Mutational analysis of a nanobody designed against BH3125

An aspartate set in a helix, directly beside an arginine, distinguishes the site considered here on BH3125, a protein from Bacillales. The surrounding helices and loops also mix acidic and basic side chains.

Target sequence: MKVSSKGEYCLRALIILAKQPERRFTVHELSKHTLVPPPYLEKLLSQLRVLSYITSKRGKGGGYQLSRDARDISMGEVIRQLEGPLAPMSCVSVTSYQSCELEQGCLLKPLWGLVRDTVANVLDQTTLADLIENKLGQRKVK

Starting nanobody sequence: EVQLVESGGGVVQPGGSLRLSCVASRITISNIRMAWYRQTPGNQRDWLATIQIYGNPLYADSVKGRFTVSRDNAKNTVYLQMNSLRPEDTALYYCRDGRYGYWGQGTLVTVSS

Here is the predicted structure of the unmutated complex.
């Protein structure tokens, strides 16, 4: 799993919206808070809208708003939607499995499977609400 | 293909109760956040309740105290117990997995006198 600049910038935008879920933000307001240039941010917001994380409204008083409750938006879900599978290798992907020529008897596959499961556990137990409430500083990963 | 199948919807009078079920297949729900949503025509889906991996279930204010979410991991099933139903609870009810974001096809609940 790798978080691209696209993924990071989308998460920045979601965090800003989640802090004030009843408020609509313009692209320029979000750009100021996220430090993402408006043209690129518009592209990212369009993707978030297609994925149903945000809604938009045109005209005066319009803008972007979080469309789902932050308590029910897991980071694992968001990253899978934006970046694809959490697995470091396709041979351990739950959703995009691909075999490799060395898979039978492969000594690396158990390692990558453990890495994938560890990452998925952390991300799937972490919500957008947990981020904006700063709960991660109090949680330990075993 | 992950599948979520809701059932238990129907017609009920105001003040009545229903229990919805969501049976999952090709996904094990024991370590996944599971949620219930509802939708009326022309509107987006509204979050109602989430059963967490750990800790207490979470509820939207509109249903807190009336709805209870629970799970049976042995049956790979999530439940929504709905009490004190009101006409505004009339909607199509969906379950959703919190790992991959799959939706069921929904089960209709109608609350009418």
């Amino acid at each position: 799993m790798k978080v691209s600049s696209k993924g990071e910038y989308c998460l920045r935008a979601l965090i800003i919206l989640a802090k004030q879920p009843e408020r609509r933000f313009t692209v320029h307001e979000l750009s100021k808070h996220t430090l993402v240039p408006p043209p690129y941010l518009e592209k990212l917001l369009s993707q978030l809208r297609v994925l149903s994380y945000i809604t938009s409204k045109r005209g005066k008083g319009g803008g972007y708003q979080l469309s789902r409750d932050a308590r029910d938006i897991s980071m694992g879900e968001v990253i899978r939607q934006l970046e694809g599978p959490l697995a470091p290798m396709s041979c351990v992907s739950v959703t995009s499995y691909q075999s490799c020529e060395l898979e039978q008897g492969c000594l690396l596959k158990p390692l990558w499977g453990l890495v994938r499961d560890t990452v998925a556990n952390v991300l799937d137990q972490t919500t957008l609400a947990d981020l904006i409430e700063n709960k991660l500083g109090q949680r330990k990963v075993k | 293909e992950v599948q979520l199948v809701e059932s238990g919807g129907g017609v009920v009078q105001p003040g009545g109760s229903l229990r919805l079920s969501c049976v999952a297949s090709r996904i094990t729900i024991s370590n996944i956040r599971m949620a219930w949503y509802r939708q009326t025509p022309g509107n987006q889906r509204d979050w109602l309740a989430t059963i967490q991996i750990y800790g207490n279930p979470l509820y939207a204010d509109s249903v807190k105290g009336r709805f209870t979410v629970s799970r049976d991991n042995a049956k790979n099933t999530v439940y929504l117990q709905m009490n004190s139903l009101r006409p505004e609870d009339t909607a199509l009810y969906y379950c959703r997995d919190g790992r991959y974001g799959y939706w069921g096809q929904g089960t209709l609940v109608t609350v009418s006198s």

All structures and binding effects described here are computed, and only experiments could confirm them. Numbering is sequential along each chain and follows no antibody scheme. Every mutation is in the nanobody, whose binding loops are CDR1, CDR2 and CDR3, and each design is made from and compared with the best design so far.

1. The first design has valine in place of Ala35, a CDR1 residue that only grazes target Asp72. Predicted binding is reduced, and the starting design is retained. No reliable binding pose emerges, so the contacts offer no explanation.

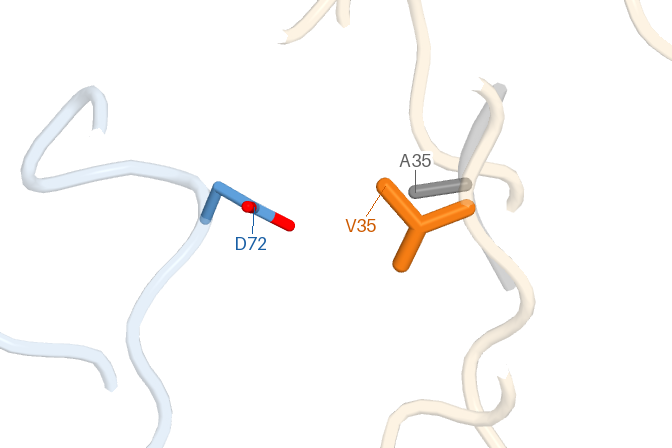
Valine in place of Ala35 near target Asp72, with the old side chain gray, the new one orange and the target blue. Only one of the repeated predictions is pictured each time, with dashes for its possible hydrogen bonds; the text goes by what most predictions agree on, which may be fewer bonds.

2. This design combines aspartate in place of Tyr54 (CDR2) with lysine in place of Arg99 (CDR3). Tyr54 rests against target Gln125, while Arg99 forms a salt bridge with target Asp124 close to the like-charged target Arg80. Predicted affinity increases, and both mutations are carried forward. Asp54 makes no lasting contact, but Lys99 keeps the salt bridge, packs against both target residues and hydrogen-bonds to Arg80 through its backbone. The pose shifts, bringing framework Gln44 against target Arg49 and Ile54. Lysine may fit this charged patch better, although neither mutation is tested alone.

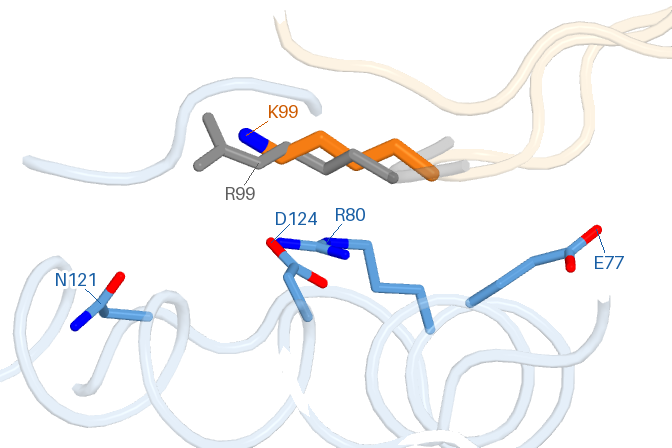
Lysine in place of Arg99, with target Glu77, Arg80, Asn121 and Asp124.

3. Threonine is introduced in place of Tyr102, a CDR3 residue in marginal contact with target Thr95. Predicted binding is essentially unchanged, and tyrosine stays. Thr102 has no persistent partner, while framework Tyr37 gains packing against target Arg68. The ring at 102 probably contributes little in this design.

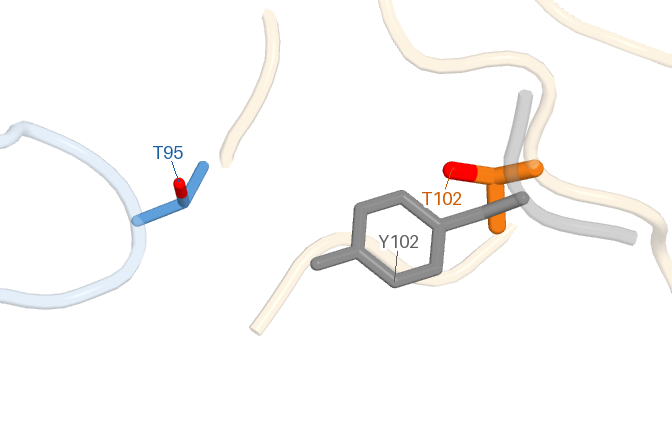
Threonine in place of Tyr102, with target Thr95.

4. CDR3 receives lysine in place of Arg96 and aspartate in place of Gly98. Arg96 hydrogen-bonds to the backbone of target Leu51 and pairs with target Glu77, near target Arg68; Gly98 brushes target Ser74 and Glu77. Predicted affinity decreases, and neither mutation is kept. Lys96 preserves the salt bridge but loses the backbone bond, and Asp98 pairs with Arg68 at the price of approaching the like-charged Glu77. The lost bond or the new repulsion could outweigh the added salt bridge.

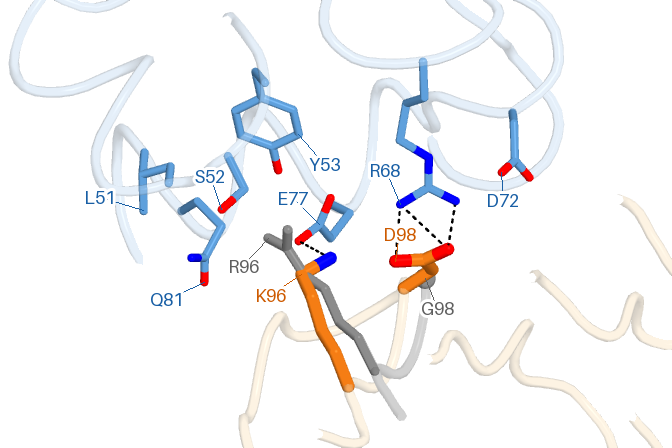
Lysine in place of Arg96 and aspartate in place of Gly98, with target residues including Leu51, Arg68 and Glu77.

5. Valine in place of Ala35 is now tested in the shifted pose, where the alanine has no consistent target contact. Predicted binding is improved, making this the best design so far. Val35 packs against target Arg68, and framework Tyr37 trades its hydrogen bond to Arg68 for one to the backbone of target Ser52. Nanobody Gln44 loses its bond to target Ile54, and nanobody Arg96 its salt bridge to target Glu77. The contrast with the first design suggests that valine's extra bulk helps only when the pose accommodates it.

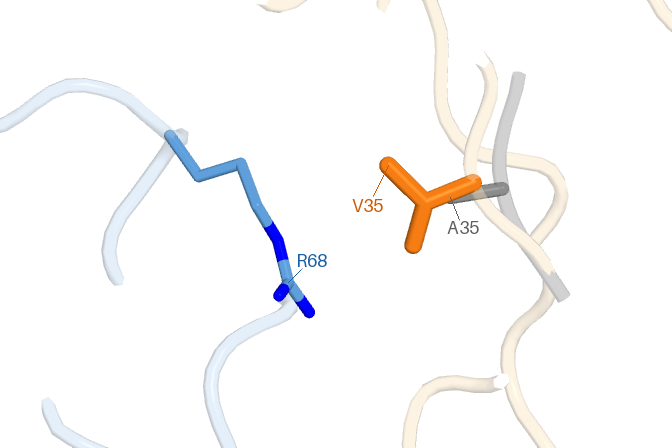
Valine in place of Ala35, with target Arg68.

6. In CDR2, asparagine stands in place of Gln52 and serine in place of Leu58. Gln52 skims target Arg71 and Asp72, while Leu58 lies against both and against target Asp69. Predicted affinity increases, and the pair is adopted. Each new side chain hydrogen-bonds to Asp72, although nanobody Thr50 loses its own bond there and nanobody Gln44 loses one to target Arg49. Hydrogen-bond donors plausibly suit the carboxylate, but the credit cannot be divided between the mutations.

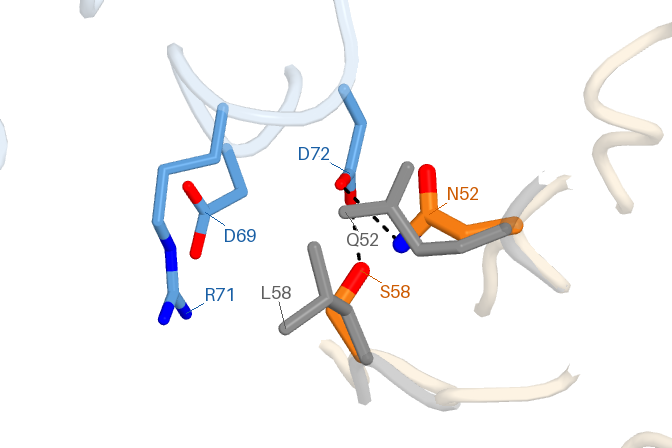
Serine in place of Leu58 and asparagine in place of Gln52, with target Asp69, Arg71 and Asp72.

7. The next mutation is glutamine in place of Tyr100, a CDR3 residue that nestles against target Arg80, Val94 and Thr95 and bonds through its backbone to target Gln81. Predicted binding is greatly reduced, so tyrosine remains. Gln100 holds no stable contact, and neighbouring Lys99 loses its salt bridge with target Asp124. The broad aromatic ring probably anchors this stretch of the loop in a way that a flexible amide cannot.

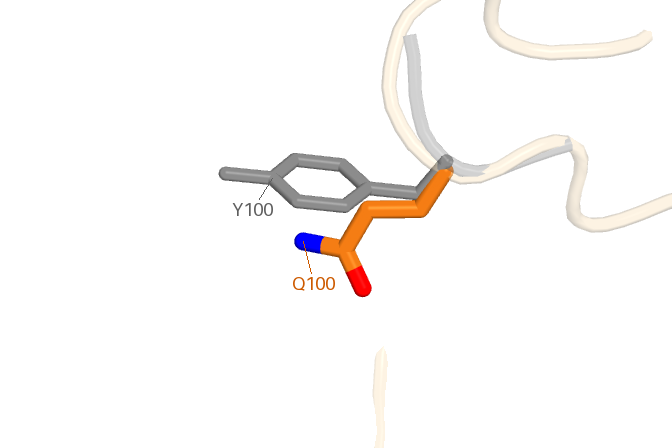
Glutamine in place of Tyr100, with the old nanobody laid onto the new pose and no target residue near enough to draw.

8. This design carries glutamine in place of Lys99 and isoleucine in place of Tyr102. Lys99 contacts target Arg80 and forms the salt bridge with target Asp124, whereas Tyr102 scarcely reaches target Thr95. Predicted affinity decreases sharply, and both mutations are discarded. Gln99 keeps the backbone bond to Arg80 and hydrogen-bonds to Asp124, while Ile102 finds no steady partner. Since position 102 tolerated threonine, the missing positive charge at 99 is the likelier cause.

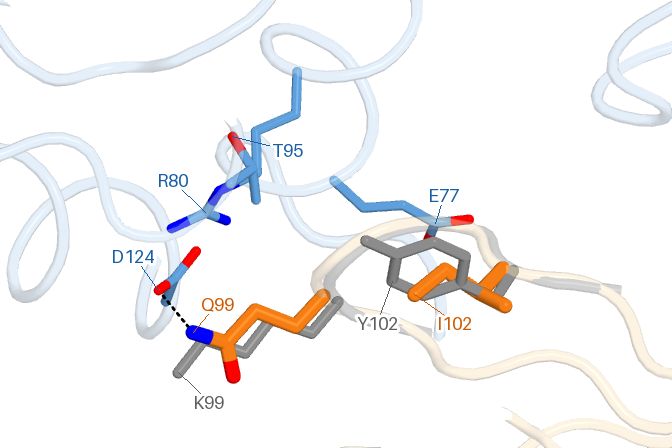
Glutamine in place of Lys99 and isoleucine in place of Tyr102, with target Glu77, Arg80, Thr95 and Asp124.

9. Aspartate in place of Val35 is paired with leucine in place of Lys99. The valine leans on target Arg68, and the lysine engages target Arg80 and Asp124. The result is a large reduction in predicted binding, and the best design so far stands. The variant cannot be placed with confidence. Leucine cannot form a salt bridge, and a partly buried aspartate is costly to strip of water, so either mutation could be responsible.

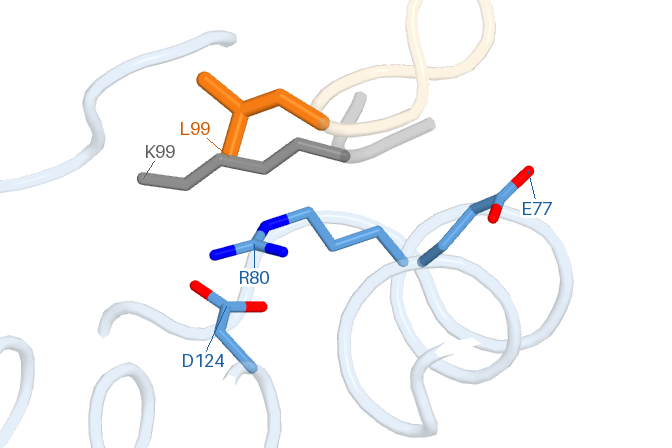
Leucine in place of Lys99, laid onto the earlier design's pose, with target Glu77, Arg80 and Asp124.

10. CDR3 takes lysine in place of Gly98 and histidine in place of Gly101. Gly98 lies just within reach of target Arg68, Ser74 and Glu77, and Gly101 of target Gln81. Predicted binding is strongly reduced, and the glycines are retained. No dependable pose is found. Large side chains may crowd the target helix, or the loop may need backbone angles that glycine adopts most easily.

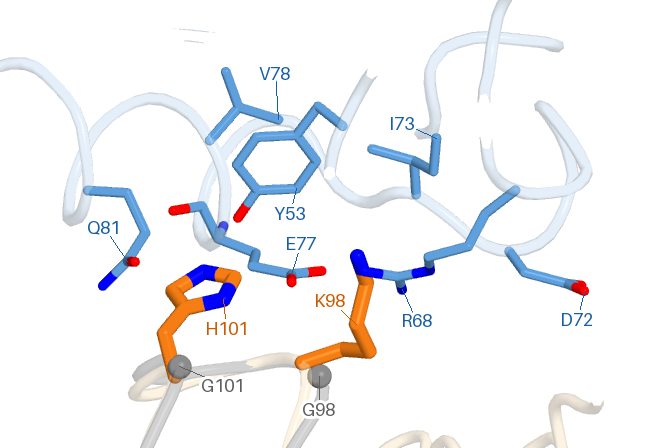
Histidine in place of Gly101 and lysine in place of Gly98, laid onto the earlier pose, with target residues including Arg68, Glu77 and Gln81.

11. Asparagine in place of Gly98 accompanies glutamate in place of Lys99. The glycine lightly touches target Arg68, Ser74 and Glu77, and the lysine pairs with target Asp124 beside target Arg80. Predicted affinity decreases steeply, and the design is set aside. Its pose is uncertain, but in the previous arrangement glutamate would face Asp124 with a like charge. Losing the glycine may add to the penalty.

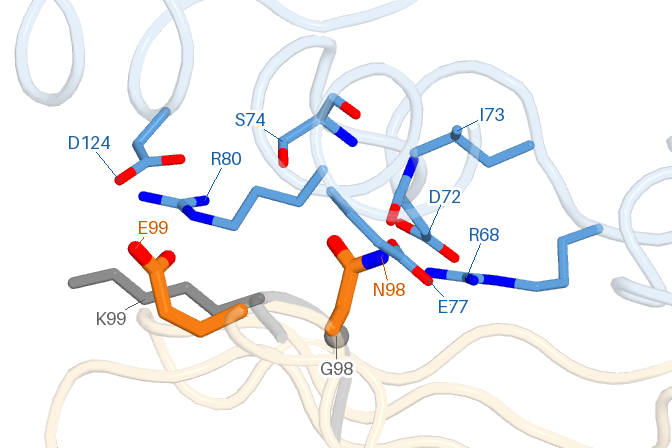
Glutamate in place of Lys99 and asparagine in place of Gly98, laid onto the earlier pose, with target residues including Glu77, Arg80 and Asp124.

12. This design has valine in place of Ile29 (CDR1) and histidine in place of Ser58. Ile29 makes no sustained target contact, while Ser58 hydrogen-bonds to target Asp72. Predicted binding is improved, and both mutations are carried forward. His58 packs against and hydrogen-bonds to target Arg71 and Asp72. Nanobody Tyr37 and Thr50 also regain their bonds to target Arg68 and Asp72, respectively. As Val29 still has no steady contact, the polar ring of histidine is the more plausible source of the gain.

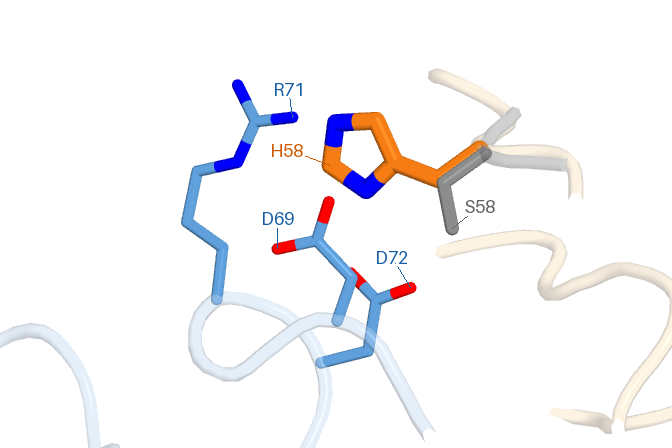
Histidine in place of Ser58, with target Asp69, Arg71 and Asp72.

13. Serine in place of Arg33 (CDR1) is combined with glycine in place of Arg96. Arg33 rests on target Asp72, while Arg96 now bonds to the target's Leu51 backbone and Gln81 and again pairs with target Glu77. A large decrease in predicted affinity follows, so both arginines stay. The complex has no well-defined pose. Such small residues could not span the same distances, which probably matters most at the well-connected position 96.

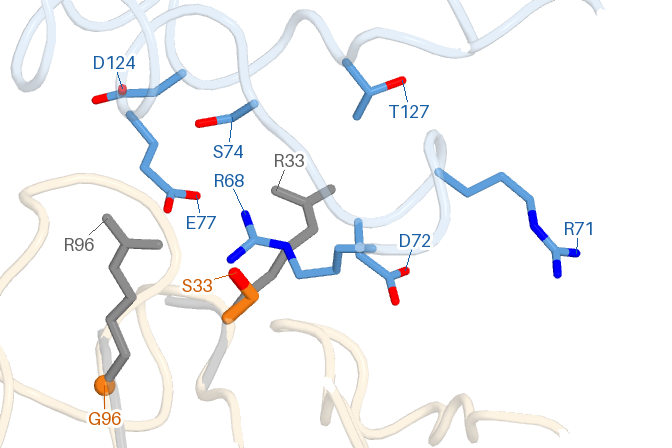
Glycine in place of Arg96 and serine in place of Arg33, laid onto the earlier pose, with target residues including Arg68, Asp72 and Glu77.

14. Threonine in place of Arg96 comes with serine in place of Gly101. The arginine links target Leu51, Glu77 and Gln81, and the glycine grazes the latter two. Predicted binding is much reduced, and neither mutation is adopted. There is no trustworthy pose to inspect. Threonine is short and uncharged, so it presumably cannot replace the arginine's bonds, although serine at 101 may also contribute.

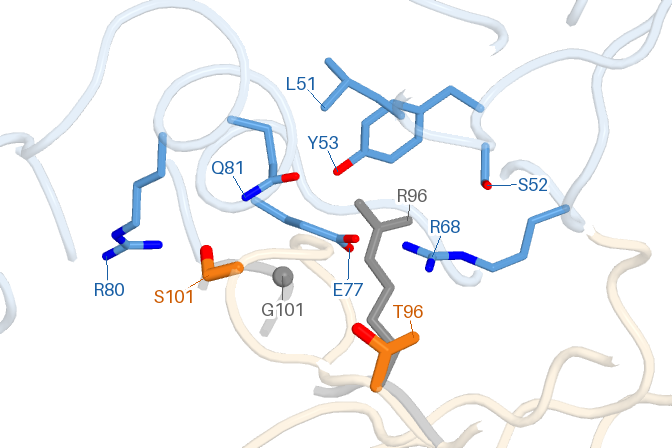
Threonine in place of Arg96 and serine in place of Gly101, laid onto the earlier pose, with target residues including Leu51, Glu77 and Gln81.

15. Leucine, the starting residue, returns in place of His58, which packs and hydrogen-bonds with target Arg71 and Asp72. Predicted affinity decreases, and histidine is kept. Leu58 lies against target Asp69, Arg71 and Asp72 but forms no hydrogen bonds with them. This single mutation suggests that the charged patch rewards polar bonding beyond packing alone.

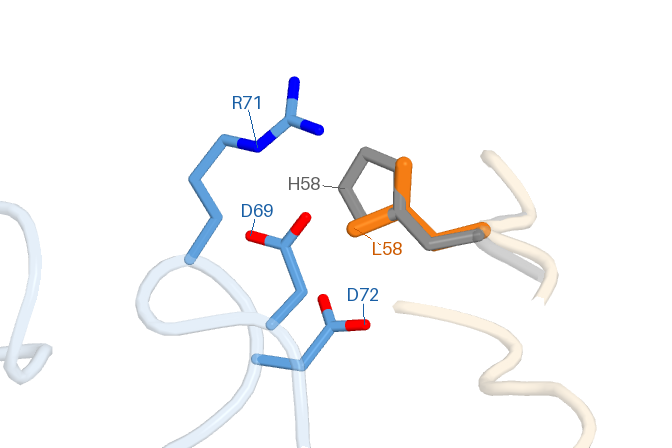
Leucine in place of His58, with target Asp69, Arg71 and Asp72.

16. Isoleucine is introduced in place of Gly101, which makes only glancing contact with target Glu77 and Gln81. Predicted binding is greatly reduced, and glycine stays. Ile101 packs against both residues, but nanobody Val35 loses its packing with target Arg68, and nanobody Gln44 and Arg96 lose their bonds to the target backbone at Ser56 and Leu51. The added bulk appears to gain local contact by unseating other parts of the interface.

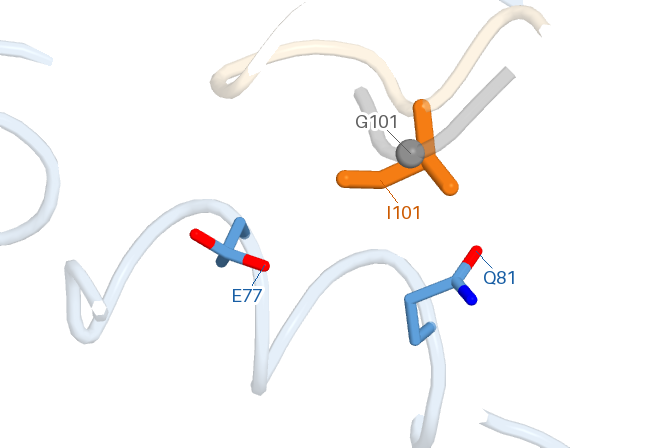
Isoleucine in place of Gly101, with target Glu77 and Gln81.

The best design overall is design 12, whose predicted binding is greatly improved over the start and whose interface is modelled with confidence. It differs from the starting nanobody in carrying Val29, Val35, Asn52, Asp54, His58 and Lys99.

Final nanobody sequence: EVQLVESGGGVVQPGGSLRLSCVASRITVSNIRMVWYRQTPGNQRDWLATINIDGNPHYADSVKGRFTVSRDNAKNTVYLQMNSLRPEDTALYYCRDGKYGYWGQGTLVTVSS

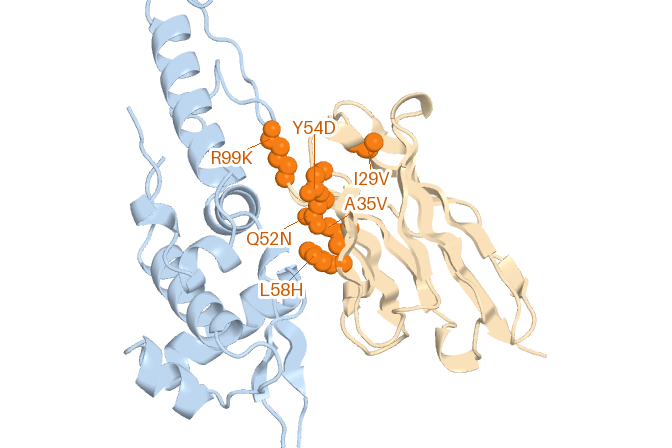
The whole final complex, with the target pale blue, the nanobody pale orange and the side chains that differ from the start as orange spheres.

Against this target, the predictions favor a CDR3 with arginine at 96 to reach target Glu77, Gln81 and the Leu51 backbone, lysine at 99 to pair with target Asp124, and tyrosine at 100 to lie against target Arg80, Val94 and Thr95. In CDR2 they favor hydrogen-bonding side chains around target Asp72, supplied by Thr50, Asn52 and His58. Valine at nanobody position 35 is favored against target Arg68, though only after the pose has shifted. Framework Tyr37, Gln44, Trp47 and Trp103 extend the modelled interface but are untested, and nanobody position 102 appears comparatively tolerant.

The predictions disfavor glutamine at nanobody position 100, leucine in place of His58 and bulk at 101. They also disfavor every design that replaces Arg96 or Gly98 or removes the positive charge at 99, although these mutations occur only in pairs. The favored binder thus sets positive charges opposite target Glu77 and Asp124 and polar groups around target Asp72, and keeps its glycines where CDR3 passes close to the target helix.